# Tuning a minibinder against ribosomal protein uL29

The target is large ribosomal subunit protein uL29.

Target sequence: MLKNLKDLTLEDMKAKRLTLKKEYMDLRFKTVVGHVENPLKKRELRRDIARLNTIIHEYAIGIRKV

Starting binder sequence: NAVITEGQKQQLIAIMRDVAEVMHAAQRRLAELAALGGPESEAQRHERMRLEKQVLMSKVELAVFRNILAKNGLLRVFEEFERQDRARHQ

Folding the sequences together gives this model.
């Protein structure tokens, strides 16, 4: 679960986004090669990545500040 | 484990192809926006920023997936995807 985003710097948020993308792509790989699919985890990862993308975008266009 | 079925191979390639097609479409739209010239409107700026982010994230996803394939002895599957992608977008 993604919590306390306000305590992260922009750099930390980008690093977290990369980590979540790695987890998501690994899950997709494992689904193909015979590992059990976990649809709850897949949905959670997509949701958390989307939240981070939104916040990072808000910083990039100046809606959100340090 | 480097052994997968042909069906599994095609599914792995399809994952990468879907990401690459999104990336290529974004790159084409970016080139169209750049060719317009003149001052960029607010709507054009928003679209450009969205497309630039999309290309970046697609490249990251492909790089991550390449690494996963390599760790599992399946780098030749990524190489086959690359050949197909070059042929499709040449």
């Amino acid at each position: 679960m993604l919590k306390n985003l306000k305590d992260l710097t922009l750099e930390d948020m980008k690093a977290k986004r990369l980590t979540l993308k790695k987890e998501y792509m690994d899950l997709r790989f494992k689904t193909v090669v015979g590992h059990v699919e976990n649809p709850l985890k897949k949905r959670e990862l997509r949701r958390d990545i989307a939240r981070l993308n939104t916040i990072i975008h808000e910083y990039a266009i100046g809606i959100r500040k340090v | 484990n480097a052994v997968i079925t042909e069906g599994q191979k095609q599914q792995l390639i399809a994952i990468m192809r879907d990401v690459a097609e999104v990336m290529h479409a974004a790159q084409r739209r970016l080139a169209e926006l750049a060719a317009l010239g003149g001052p960029e409107s607010e709507a054009q700026r928003h679209e450009r920023m969205r497309l630039e982010k999309q290309v970046l994230m697609s490249k990251v996803e492909l790089a991550v997936f390449r690494n996963i394939l390599a760790k599992n002895g399946l780098l030749r599957v990524f190489e086959e995807f690359e050949r197909q992608d070059r042929a499709r977008h040449q």

All structures and binding outcomes here are computed predictions, and none has been measured in an experiment.

## Helix 2 and the target's C-terminal end

The first design makes the mutation M49I in the binder's helix 2, and it ranks better than the start. M49 has no stable partner, whereas I49 rests against target H57 and I61. Binder R45, a turn away, also gains a hydrogen bond to the backbone of target I61. The less flexible isoleucine probably helps seat this stretch of helix. This design becomes the current lead.

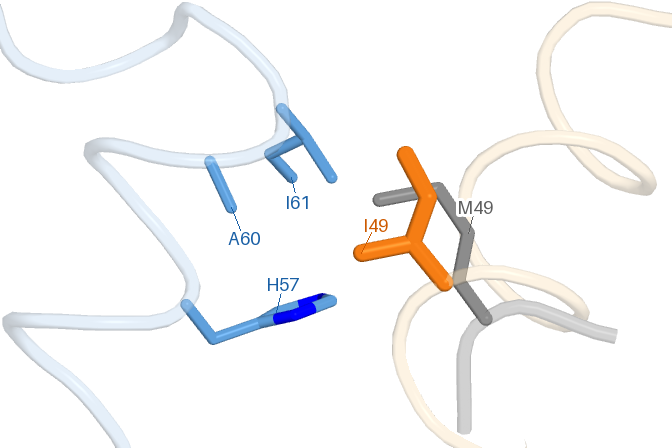
M49I beside target H57, A60 and I61, with the old side chain in gray, the new one in orange and target residues in blue. Only one of the repeated predictions is pictured each time, with dashes for its possible hydrogen bonds; only those that persist from model to model count as bonds in the text.

## Around target F29

With L12W in helix 1, predicted affinity falls sharply. L12 nestles against target F29 and V32, but the tryptophan variant cannot be placed on the target reliably. A plausible reading is that the indole is too large for this space, so leucine stays.

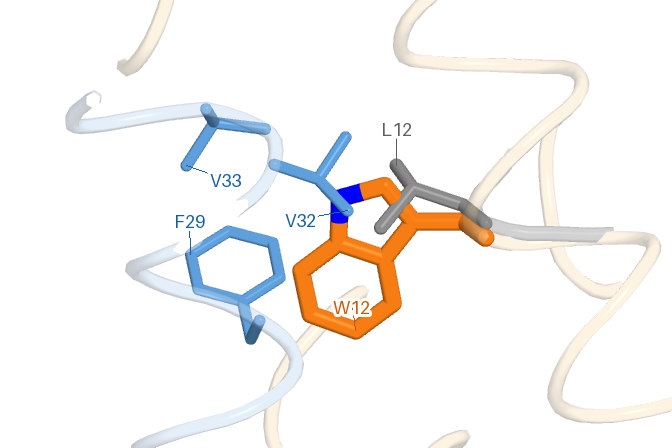
L12W laid onto the earlier design's pose, with target F29, V32 and V33.

N72M, in helix 2, ranks far worse than the current lead. Methionine keeps the asparagine's contact with target F29 and reaches target K30, while binder I4 and I15 pick up target V33 and F29, respectively. At the other end, however, binder R45 and H46 let go of target I61, and binder I49 leaves target H57. The extra local packing may shift the binder at the expense of those distant contacts.

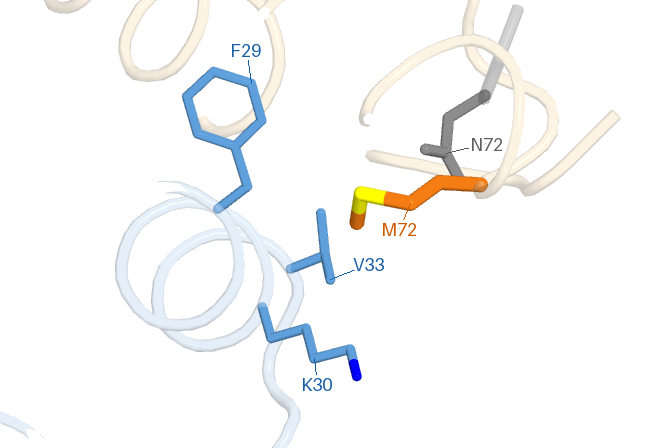
N72M with target F29, K30 and V33.

One turn back along helix 2, L69Y is expected to hurt. Both side chains touch target F29, but with tyrosine present, binder F65 loses that ring and binder M57 loses target R17. The bigger residue seems to crowd a neighbour away from their shared partner, and the lead keeps L69.

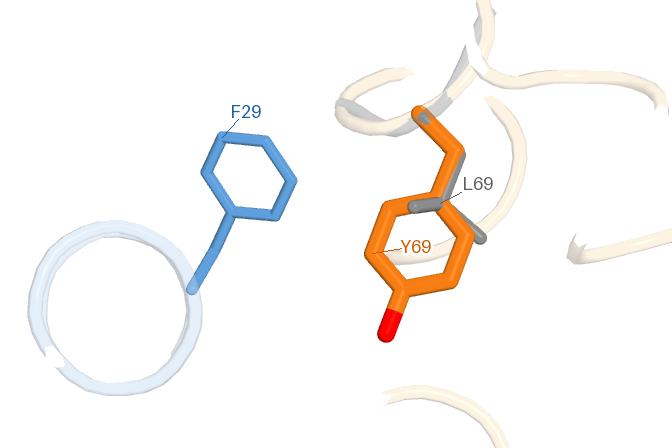
L69Y with target F29.

L74Q, in helix 3, leaves predicted affinity about where it was. The leucine's contact with target F29 disappears, and binder K53 comes close to the similarly charged target R17. Since the design tolerates both changes, L74 looks like a minor member of this hydrophobic cluster. The mutation is not carried forward.

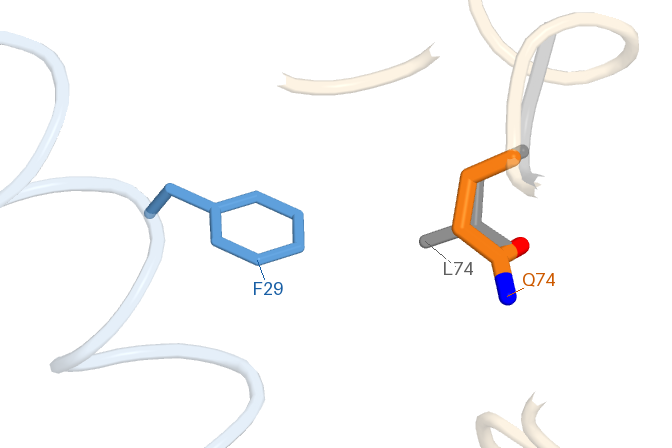
L74Q with target F29.

## The periphery, helix 1 and its neighbours

Also in helix 3, R76Y ranks about the same as the current lead. Neither arginine nor tyrosine makes a lasting contact with the target, which probably explains why trading a charge for a ring matters so little. R76 stays.

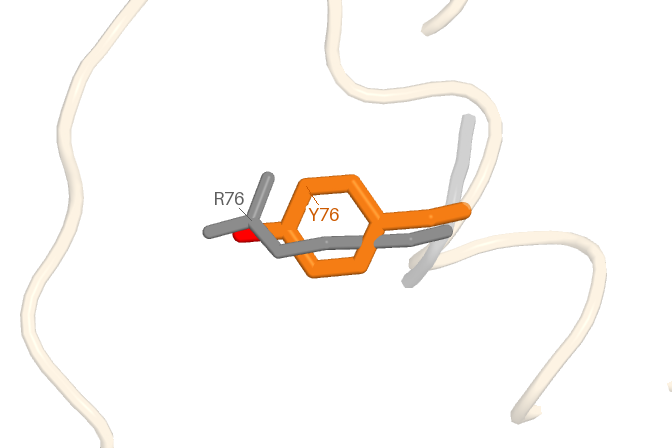
R76Y, with no target residue near enough to be drawn.

The modelled interaction is essentially unchanged by I4A, in the binder's N-terminal loop. I4 only grazes target V33, so alanine gives up little by falling short of it. Binder I49 also loses target H57, suggesting that this contact is dispensable on its own. The lead retains I4.

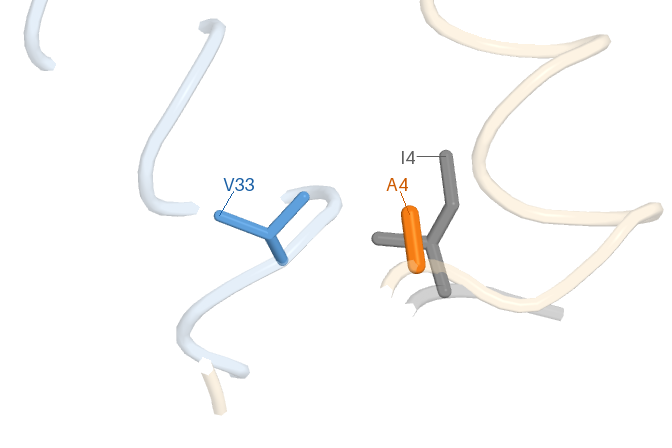
I4A with target V33.

I15F, in helix 1, is expected neither to help nor to hurt. Isoleucine lies against target R28, and phenylalanine keeps that contact while extending to target M25. There appears to be room for a ring, but the added contact brings no clear advantage and the mutation is left out.

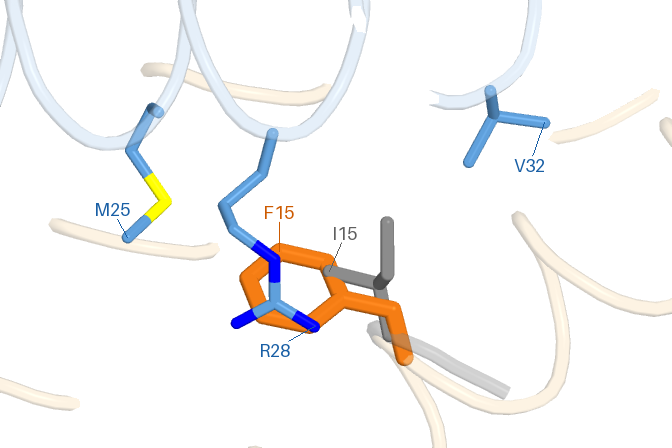
I15F with target M25, R28 and V32.

The next design combines L12I, F65I and L74Y, one in each helix, and the modelled interaction gets much weaker. I12 still meets target F29 and V32, and Y74 still meets target F29. I65 holds on to target M25 but lacks the phenylalanine's contact with F29, and the hydrogen bond from binder R45 to target I61 is gone. Losing the contact between two aromatic rings is a reasonable suspect, though the three mutations cannot be judged separately.

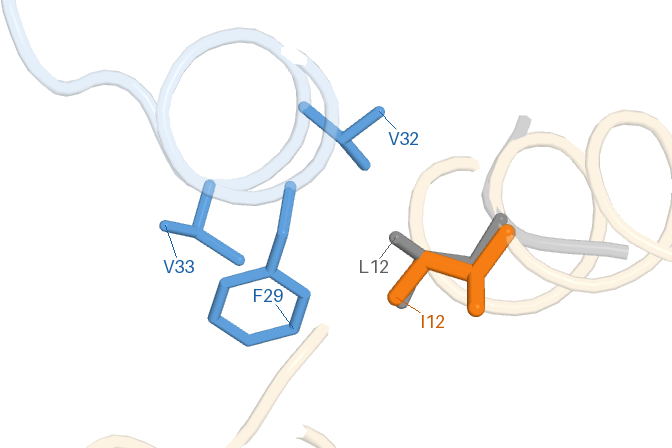
L12I with target F29, V32 and V33.

A14Q ranks level with the current lead. This helix 1 position has no steady partner on the target as either alanine or glutamine, so the added amide presumably just meets solvent. A14 remains.

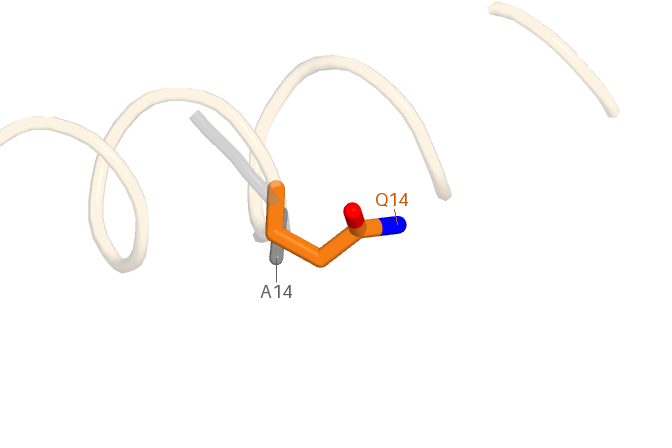
A14Q, with no target residue close enough to show.

Predicted affinity drops steeply when I15L in helix 1 is joined by R50Q and L69I in helix 2. Locally, little seems amiss: L15 keeps target R28, I69 keeps target F29, and Q50 hydrogen bonds to target H57, which R50 only brushes. Yet binder R45 loses its bond to target I61, and binder I49 comes off target H57. That end of the interface may be loosening despite the new hydrogen bond, but no single mutation can be blamed.

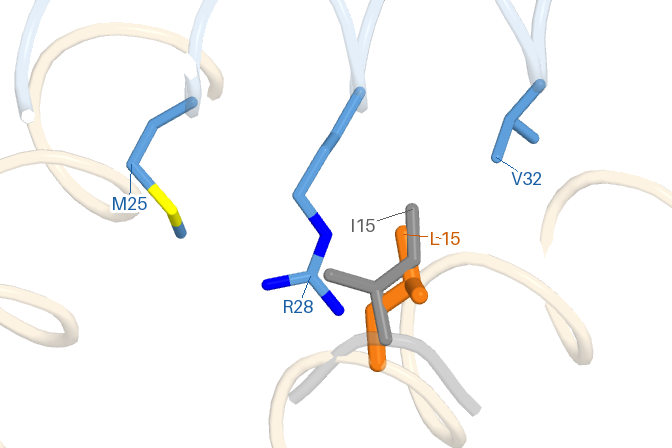
I15L with target M25, R28 and V32.

Q11R, in helix 1, makes no real difference to predicted affinity. Glutamine and arginine both lean on target V32, probably through the methylene groups they have in common, and the new charge finds no salt bridge. The current lead still carries only M49I.

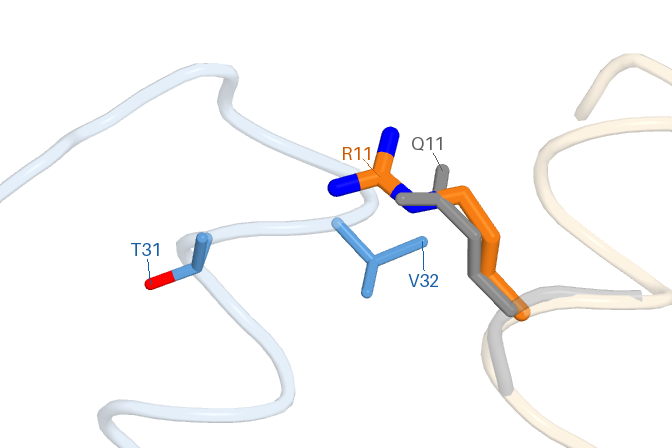
Q11R with target T31 and V32.

## The middle of helix 2, opposite target R17 and K21

E61D shortens an acidic side chain in the binder's helix 2, and the modelled interaction gets stronger. Glutamate lies along target K21 and forms a salt bridge with it. Aspartate keeps the salt bridge but packs against target M25 instead. With one fewer methylene, it may hold the same charge pair with less flexibility, or let the helices sit closer. E61D joins M49I in the current lead.

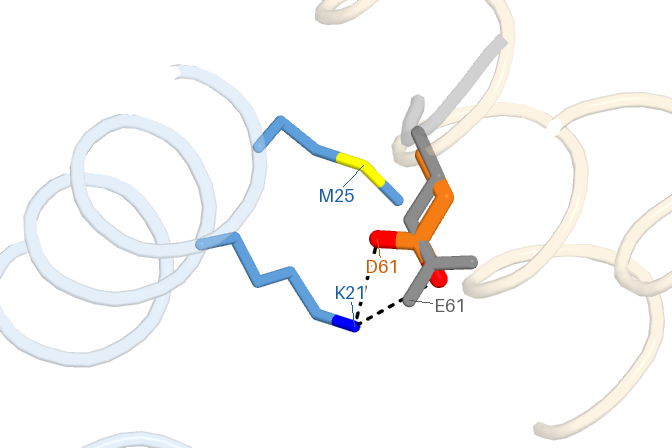
E61D with target K21 and M25.

Together, I15Y in helix 1 and K53L and F65Y in helix 2 are expected to hurt badly. In the lead, I15 touches target R28, K53 touches target H57, and F65 spans target M25 and F29. The variant has no dependable predicted arrangement, so its contacts cannot explain the result. Burying a hydroxyl at position 65 could be costly, but that is a guess.

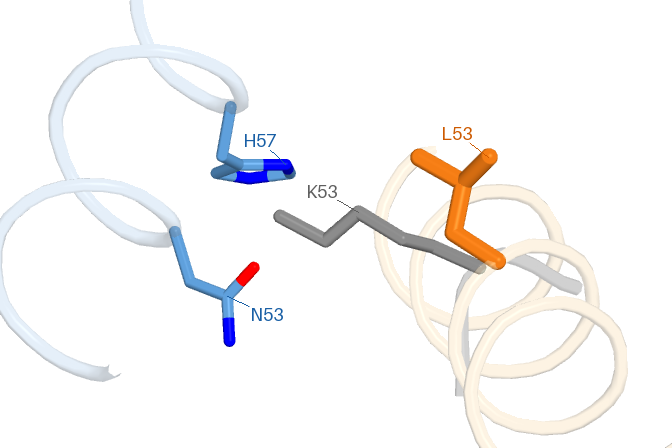
K53L laid onto the earlier design's pose, with target N53 and H57.

A design with K53D, V64I and N72Q, all in helix 2, ranks better. Reversing the charge at binder position 53 swaps a contact with target H57 for a salt bridge with target R17. I64 adds target K21 to the K22 and M25 that valine already reaches, and Q72 stays on target F29 while, unlike methionine, preserving a polar amide. Better charge matching and fuller packing are both plausible contributors, though neither is tested alone. All three mutations enter the current lead.

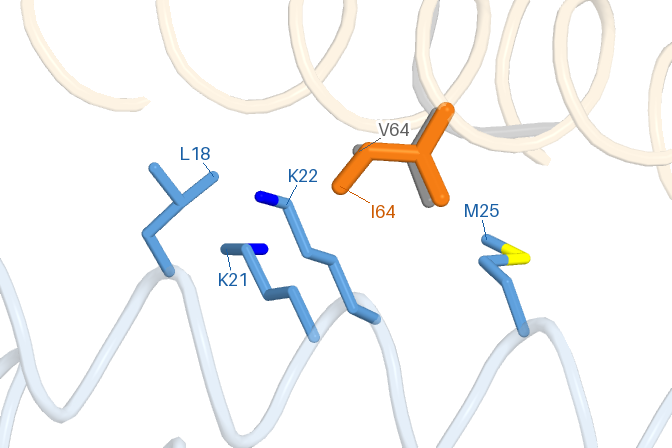
V64I with target L18, K21, K22 and M25.

With I49L, D53Y and D61Y, again all in helix 2, predicted affinity falls a long way. These replace the isoleucine that sits on target H57 and I61 and the aspartates paired with target R17 and K21. No trustworthy binding mode emerges to inspect. Tyrosine cannot supply either salt bridge, so lost charge and added bulk are likely factors, while the part played by I49L is unknown.

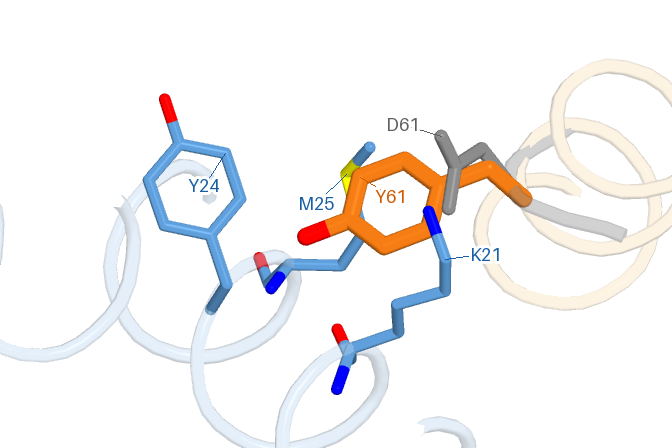
D61Y laid onto the earlier design's pose, with target K21, Y24 and M25.

## The whole interface

The best design overall carries M49I, K53D, E61D, V64I and N72Q. It ranks far better than the start, and its interface is predicted with confidence.

Final binder sequence: NAVITEGQKQQLIAIMRDVAEVMHAAQRRLAELAALGGPESEAQRHERIRLEDQVLMSKVDLAIFRNILAKQGLLRVFEEFERQDRARHQ

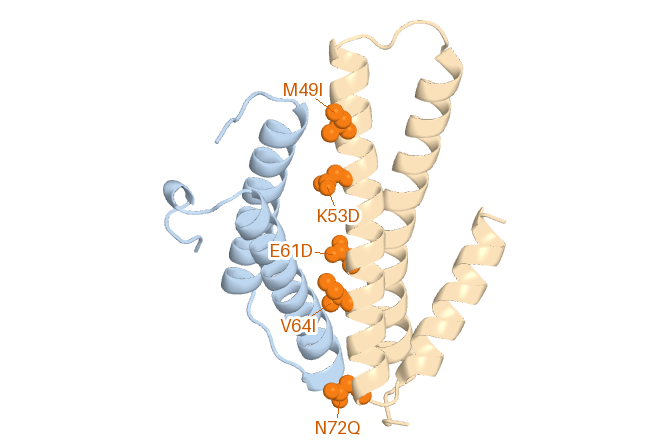
The final complex, with the target in pale blue, the binder in pale orange and side chains that differ from the start as orange spheres.

The predictions favor a closely fitted hydrophobic surface over target M25, F29 and V32, supplied by binder L12, I64, F65, I68 and L69. At its edges, binder Q8 hydrogen bonds to the backbone of target V32, and position 72 does better in designs with an amide than with methionine.

Further along, they favor short acidic side chains at binder positions 53 and 61, opposite target R17 and K21, with binder M57 packed between them. At the target's C-terminal end, they prefer isoleucine to methionine at binder position 49, along with the hydrogen bond from binder R45 to the backbone of target I61. Every design seen to lose that bond ranks far worse, although this does not prove cause.

Single mutations at binder positions 4, 11, 14, 15, 74 and 76 change little. The things to avoid, by these predictions, are large aromatics at binder positions 12 and 69 and, on the less direct evidence of combined mutations, replacing F65 or the two aspartates.